Fitting a nanobody to bacterial thioredoxin

This site on bacterial thioredoxin poses a mixed chemical problem. Its strands and helices present greasy side chains, backbone groups able to form hydrogen bonds, and charges of both signs. A binder has to cover the greasy parts without stranding the polar ones away from water. All structures and binding outcomes here are computed, not measured.

The target sequence: MATTNLTKENFGSTIEGTDVVLVDFWASWCGPCRRFGPIFEEASGRHDGVVFGKVDTEAEQDLAFALDIQSIPTIMAFRAGVLVFRHSGLLNGAQVDDLVKQVKELDPEKLKEKVREGSAD

The starting nanobody: EVQLLESGGGEVQPGGSLRLSCAASGFTIRKSAMSWYRQAPGKQREWVSVINVFGITIYAESVKGRFTISRDNAKNTLYLQMSSLRAEDTAVYYCARSHHYSLGDDIDSWGQGTLVTVKP

Computed backbone of the complex, before any changes:
Amino acid sequence: MATTNLTKENFGSTIEGTDVVLVDFWASWCGPCRRFGPIFEEASGRHDGVVFGKVDTEAEQDLAFALDIQSIPTIMAFRAGVLVFRHSGLLNGAQVDDLVKQVKELDPEKLKEKVREGSAD
Amino acid sequence: EVQLLESGGGEVQPGGSLRLSCAASGFTIRKSAMSWYRQAPGKQREWVSVINVFGITIYAESVKGRFTISRDNAKNTLYLQMSSLRAEDTAVYYCARSHHYSLGDDIDSWGQGTLVTVKP
């Protein structure tokens, strides 16, 4: 399978319309991003039904700013529209596969409750 | 105020095990993403592992399969179980709290550190 380019125009609808989305925030000048790109692309072929989105932070500076991207590569994972994981740094294929498995195991109905607990007080 | 107090460091032989603890106060640990970092002499501090409010865990490749991050919400304590220790694991280990519940990289609080020495 292939990755999907995400922009400010389609980011929101992609996140809201897909059960599981992983996002790679990258730039062409970023050496570690160039190493992660192929890893992310290969992982997209192993996980049917998961959108693997890429955001070029140079082309999408407003989106990257809105999401508070302060370093690259950054990977995000969304479950049922909820940001459930964010990591700055390079991951290998096994780590990406493990992340997908853990994200798929989250109960979307219980996610709203967990977010409220994490942000309360 | 937020406090993070690490313990459990010490000297160990190669192949040995240690469990690090990080007692948290001033906040509820289950509501935060928590991380371990380490810093060897003369090196930059490096990320070791993260656990977030959803229970998702990720490990640095250098420690995957040897270290386990966990927490006990009733004791408000974060743990790092280290096994199969190697000389390159020698470092000061830091407990860290992320600013955002799902982030492992926006650290707003650090512990004082606990030294782990793996004798060569």

Residues are numbered sequentially along each chain, not by an antibody scheme. Each mutant is made from, and compared with, the incumbent, the best design so far.

Ser102, in the binder's CDR3 loop, only grazes the target's Arg86. With phenylalanine in its place, would the binder hold on more firmly? No, far less firmly, by prediction. The mutant cannot be placed reliably on the target, perhaps because the ring finds no room beside the strand. Serine stays.

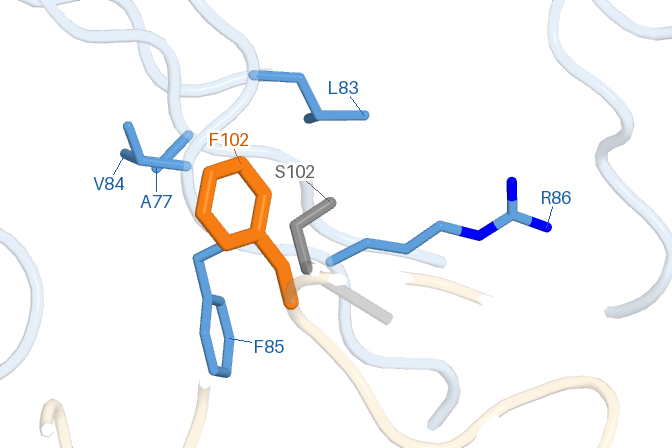
Phenylalanine (orange) in place of Ser102 (gray), overlaid on the incumbent's pose, with target residues Ala77 and Leu83 to Arg86 in blue. In every panel, a dashed line is a polar contact in that particular model; the text counts only contacts that most of the models share.

The binder's His100 makes no lasting contact with the target. Is leucine in its place bad news for binding? Neither good nor bad, the prediction says, and histidine stays. Leucine finds no partner either. Salt bridges from binder Lys31 to target Asp121 and from binder Asp105 to target Arg86 disappear, suggesting that neither is essential.

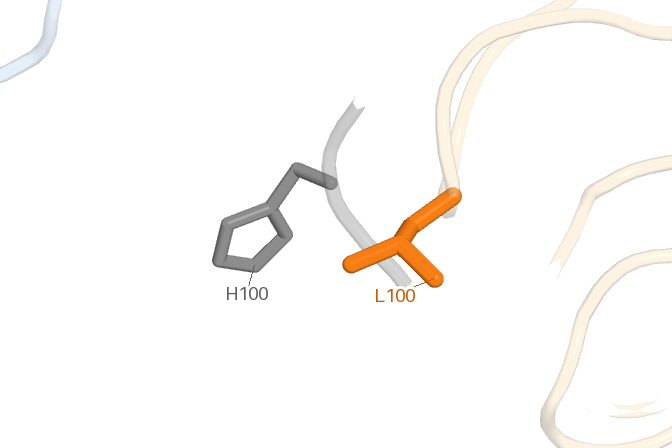
Leucine in place of His100, with no target residue near enough to draw.

Besides pairing with target Arg86, the binder's Asp105 rests against target Ser88 and hydrogen-bonds to it. Is binding worse or better with threonine there? Predicted binding is far worse, so aspartate remains. No trustworthy pose emerges, but a branched, neutral side chain may be a poor stand-in for a carboxylate that accepts hydrogen bonds.

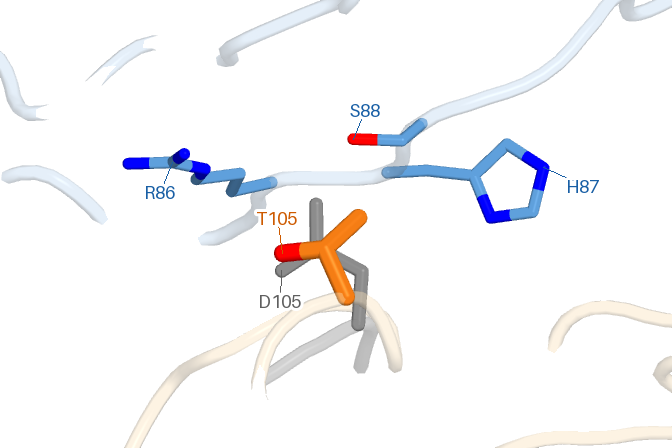
Threonine in place of Asp105, overlaid on the incumbent's pose beside target Arg86, His87 and Ser88.

In CDR1, Lys31 lies against the target's Glu117 and Gly118 and pairs with its Asp121. Does isoleucine in place of Lys31 favor or disfavor binding? It disfavors predicted binding and leaves the pose uncertain. Lysine stays, its flexible, positive side chain probably being better suited to this acidic stretch.

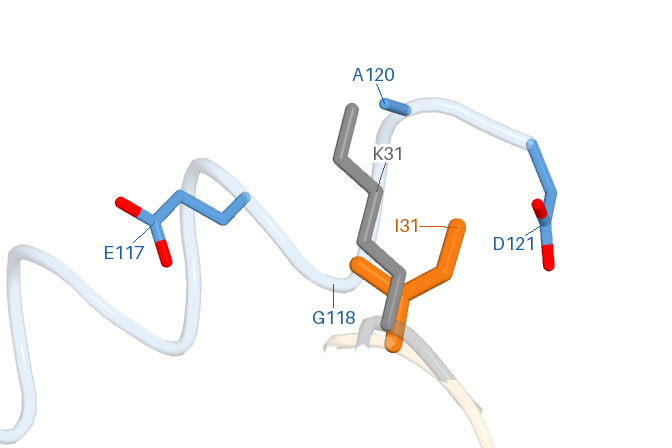
Isoleucine in place of Lys31, with target Glu117, Gly118, Ala120 and Asp121.

Ile58, in CDR2, touches the target's Phe85. Would leucine in its place give a firmer hold? Yes, the modelled hold is firmer, and this mutant becomes the incumbent. Leucine keeps that contact and also reaches target His87, Leu91 and Gln95. The two residues are isomers, so the gain likely comes from shape: branching farther from the backbone seems to fit this patch better.

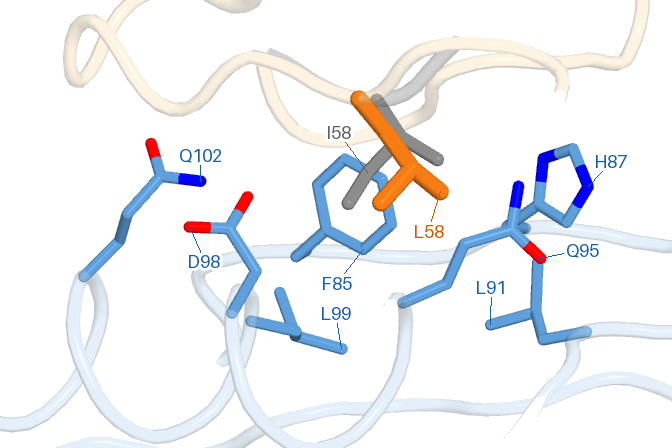
Leucine in place of Ile58, among target residues including Phe85, His87, Leu91 and Gln95.

Next door, the binder's Thr57 hydrogen-bonds through its backbone to target Gln102. Does serine in its place hurt binding? No, the computed result is about the same, and threonine is kept. The bond survives, as makes sense for one that does not use the side chain.

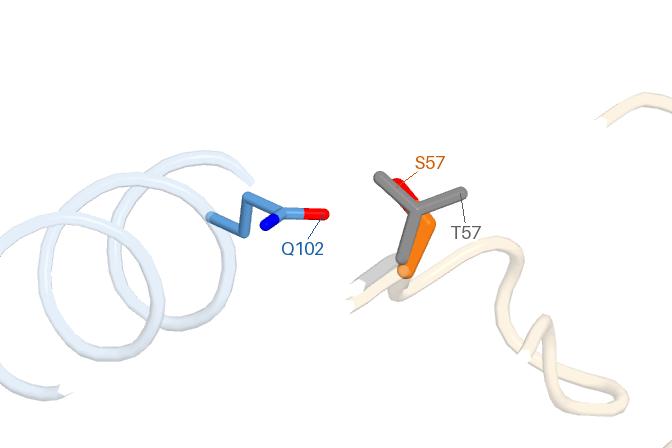
Serine in place of Thr57, beside target Gln102.

Phe54 of CDR2 nestles among the target's Val84, Leu106, Leu111 and Lys114. Is binding worse or better with aspartate in its place? Far worse in the prediction, with no dependable pose. The substitution probably strips cover from a hydrophobic patch and offers it a charge that is costly to bury. Phenylalanine stays.

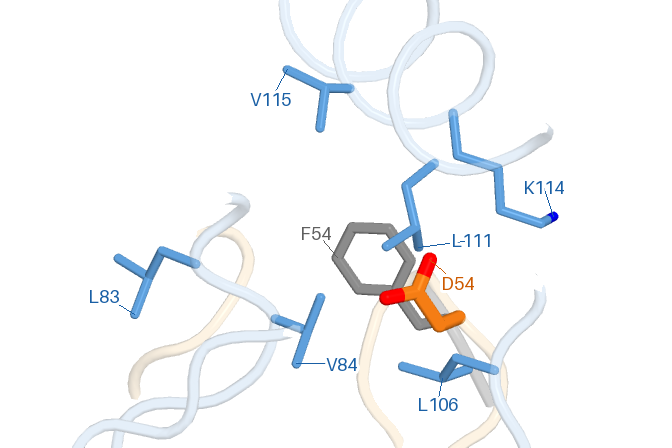
Aspartate in place of Phe54, overlaid on the incumbent's pose among target residues including Val84, Leu106, Leu111 and Lys114.

His99, in CDR3, has no steady partner on the target. Does lysine in its place help or hinder? It helps predicted binding, and joins Leu58 in a new incumbent. The lysine only brushes target Asp68 and Gln70. Attraction to the aspartate is plausible, though such light contact does not establish the cause.

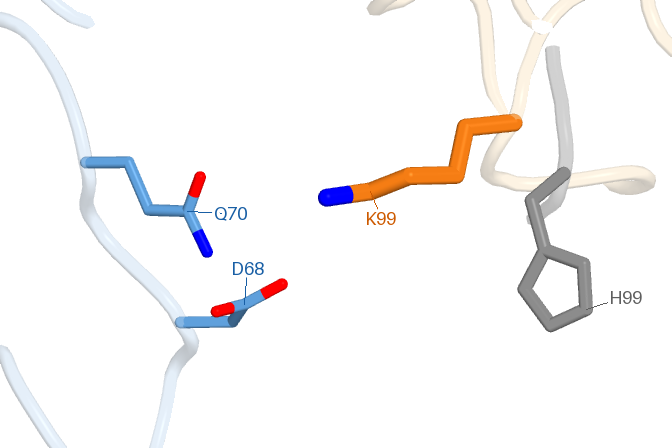
Lysine in place of His99, near target Asp68 and Gln70.

The binder's Leu103 leans on target Leu83 and Arg86. With glycine in its place, does binding go down? No, predicted binding rises sharply, and the substitution is carried forward. Glycine hardly meets Arg86, but contacts shift elsewhere. Binder Lys99 forms a salt bridge with target Asp68, binder His100 settles against the same aspartate, and binder Val53 reaches target Lys114, while binder Asp105 lets go of target Arg86. Less bulk and a freer backbone may let the whole loop sit better.

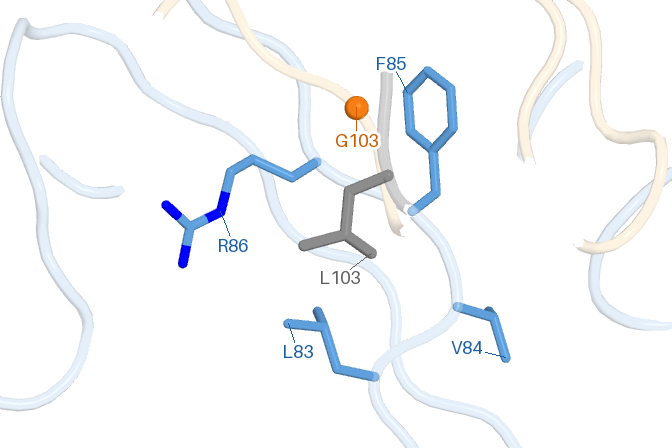
Glycine in place of Leu103, along target residues Leu83 to Arg86.

In this incumbent, the binder's His100 presses against target Asp68 and Arg86 and hydrogen-bonds to both. Would valine there hold the target more firmly? No, the expected hold is weaker, so histidine stays. Valine makes no steady contact, and the binder loses its links from Lys99 to target Asp68, Asp105 to target Ser88 and Val53 to target Lys114. Histidine was replaceable when it had no partners, but its polar ring appears to matter now.

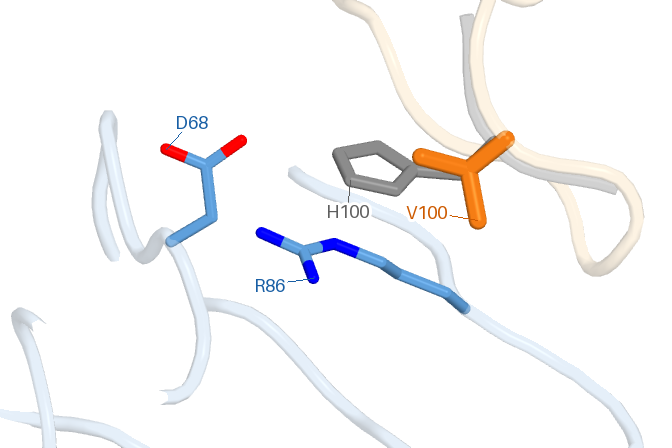
Valine in place of His100, with target Asp68 and Arg86.

Tyr101 of CDR3 touches target Val115 and hydrogen-bonds to the backbone of target Leu83. Is proline in its place bad news? No, predicted binding is about level, and the incumbent stands. Proline makes no lasting contact, and binder Lys31, Val53 and Phe54 each lose some packing. The contacts do not explain why this costs so little.

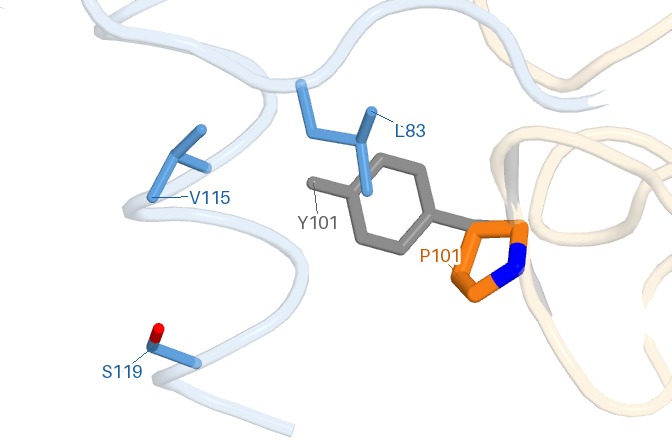
Proline in place of Tyr101, with target Leu83, Val115 and Ser119.

The binder's Asp105 now hydrogen-bonds to target Ser71 and Ser88. Is binding worse or better with tyrosine there? It is computed to be far worse, and aspartate is retained. Tyrosine lies against Ser88 and bonds to its backbone, but the Ser71 bond goes, and binder Lys99 and His100 lose their grip on target Asp68. Taken with the threonine result, this suggests that a compact carboxylate helps anchor the loop.

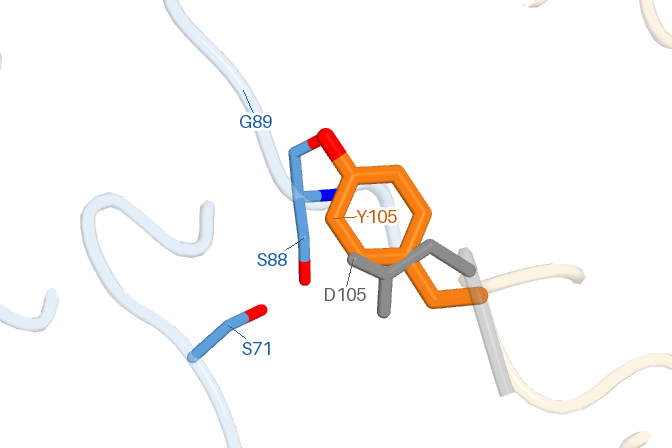
Tyrosine in place of Asp105, with target Ser71, Ser88 and Gly89.

The binder's Ser102 now sits against target Leu83 and Phe85, bonded backbone to backbone with target Arg86. Does lysine in its place favor or disfavor binding? It disfavors modelled binding, so serine stays. Lysine keeps those contacts and adds target Val84, but binder His100 and Tyr101 lose hydrogen bonds and binder Val53 leaves target Lys114. As with phenylalanine, a larger side chain seems to crowd the fit.

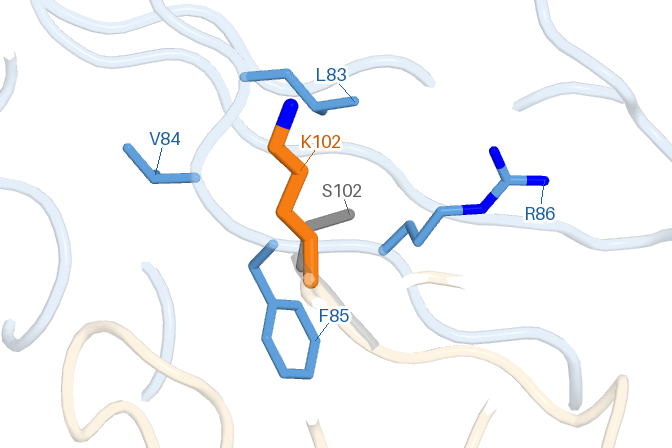
Lysine in place of Ser102, along target residues Leu83 to Arg86.

Gly55, in CDR2, just skims the target's Gln102. Does binding drop with histidine in its place? No, it is predicted to stay about level, and glycine is kept. Histidine likewise only skims Gln102, although binder Val53 loses touch with target Lys114. There is probably spare room here.

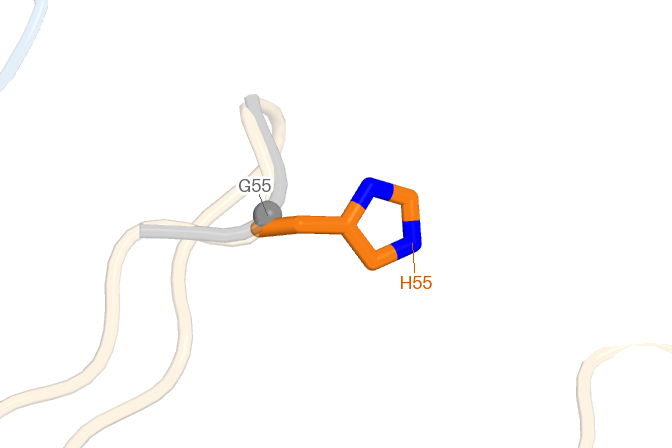
Histidine in place of Gly55, with no target residue near enough to draw.

The binder's Tyr101 still meets target Val115 and the backbone of target Leu83. Would threonine in its place tighten the hold? No, the predicted hold is about as firm as before, and tyrosine stays. Threonine instead touches target Ala120 and hydrogen-bonds to target Asp121. Binder Phe54 trades target Val115 for Ala120, binder Lys31 and Val53 lose packing, and binder Arg30 nears the like charge of target Lys114. Gains and losses may cancel, or, as proline suggests, this position may matter little.

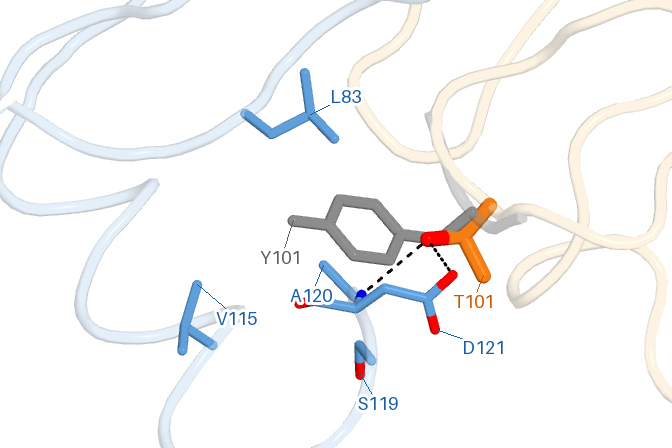
Threonine in place of Tyr101, with target Leu83, Val115, Ser119, Ala120 and Asp121.

The best design overall has leucine in place of Ile58, lysine in place of His99 and glycine in place of Leu103. Its predicted binding is far better than the starting nanobody's, and its interface is modelled with confidence.

Its sequence: EVQLLESGGGEVQPGGSLRLSCAASGFTIRKSAMSWYRQAPGKQREWVSVINVFGITLYAESVKGRFTISRDNAKNTLYLQMSSLRAEDTAVYYCARSKHYSGGDDIDSWGQGTLVTVKP

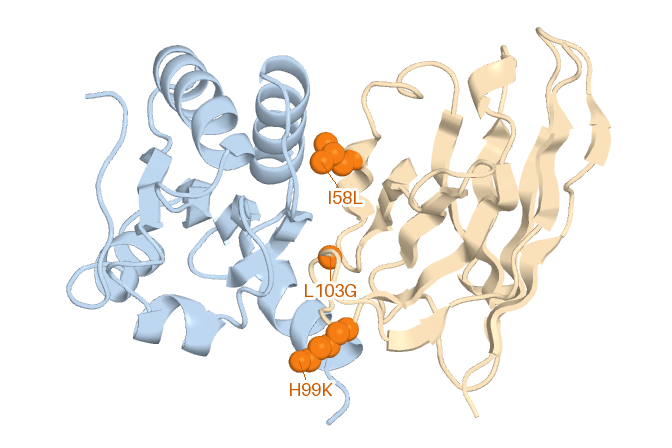
The final complex, with the target pale blue, the binder pale orange and the substitutions at positions 58, 99 and 103 as orange spheres.

Against this target, the predictions favor a CDR2 that supplies hydrophobic cover: an aromatic ring at binder position 54 for the patch around target Val84 and Leu111, and leucine at 58 for target Phe85 and Leu91. In CDR1, they prefer lysine to isoleucine at 31, facing the acidic end of the target chain.

In CDR3, they favor lysine at 99 and histidine at 100 beside target Asp68, and aspartate at 105 for target Ser71 and Ser88. Small residues between them, serine at 102 and glycine at 103, appear to let the loop pair its backbone with that of target Arg86. Binder positions 55, 57 and 101 tolerate the substitutions tried. The things to avoid are a negative charge at 54, bulk at 102 or 103, and loss of the polar groups at 105 or, once it engages the target, at 100.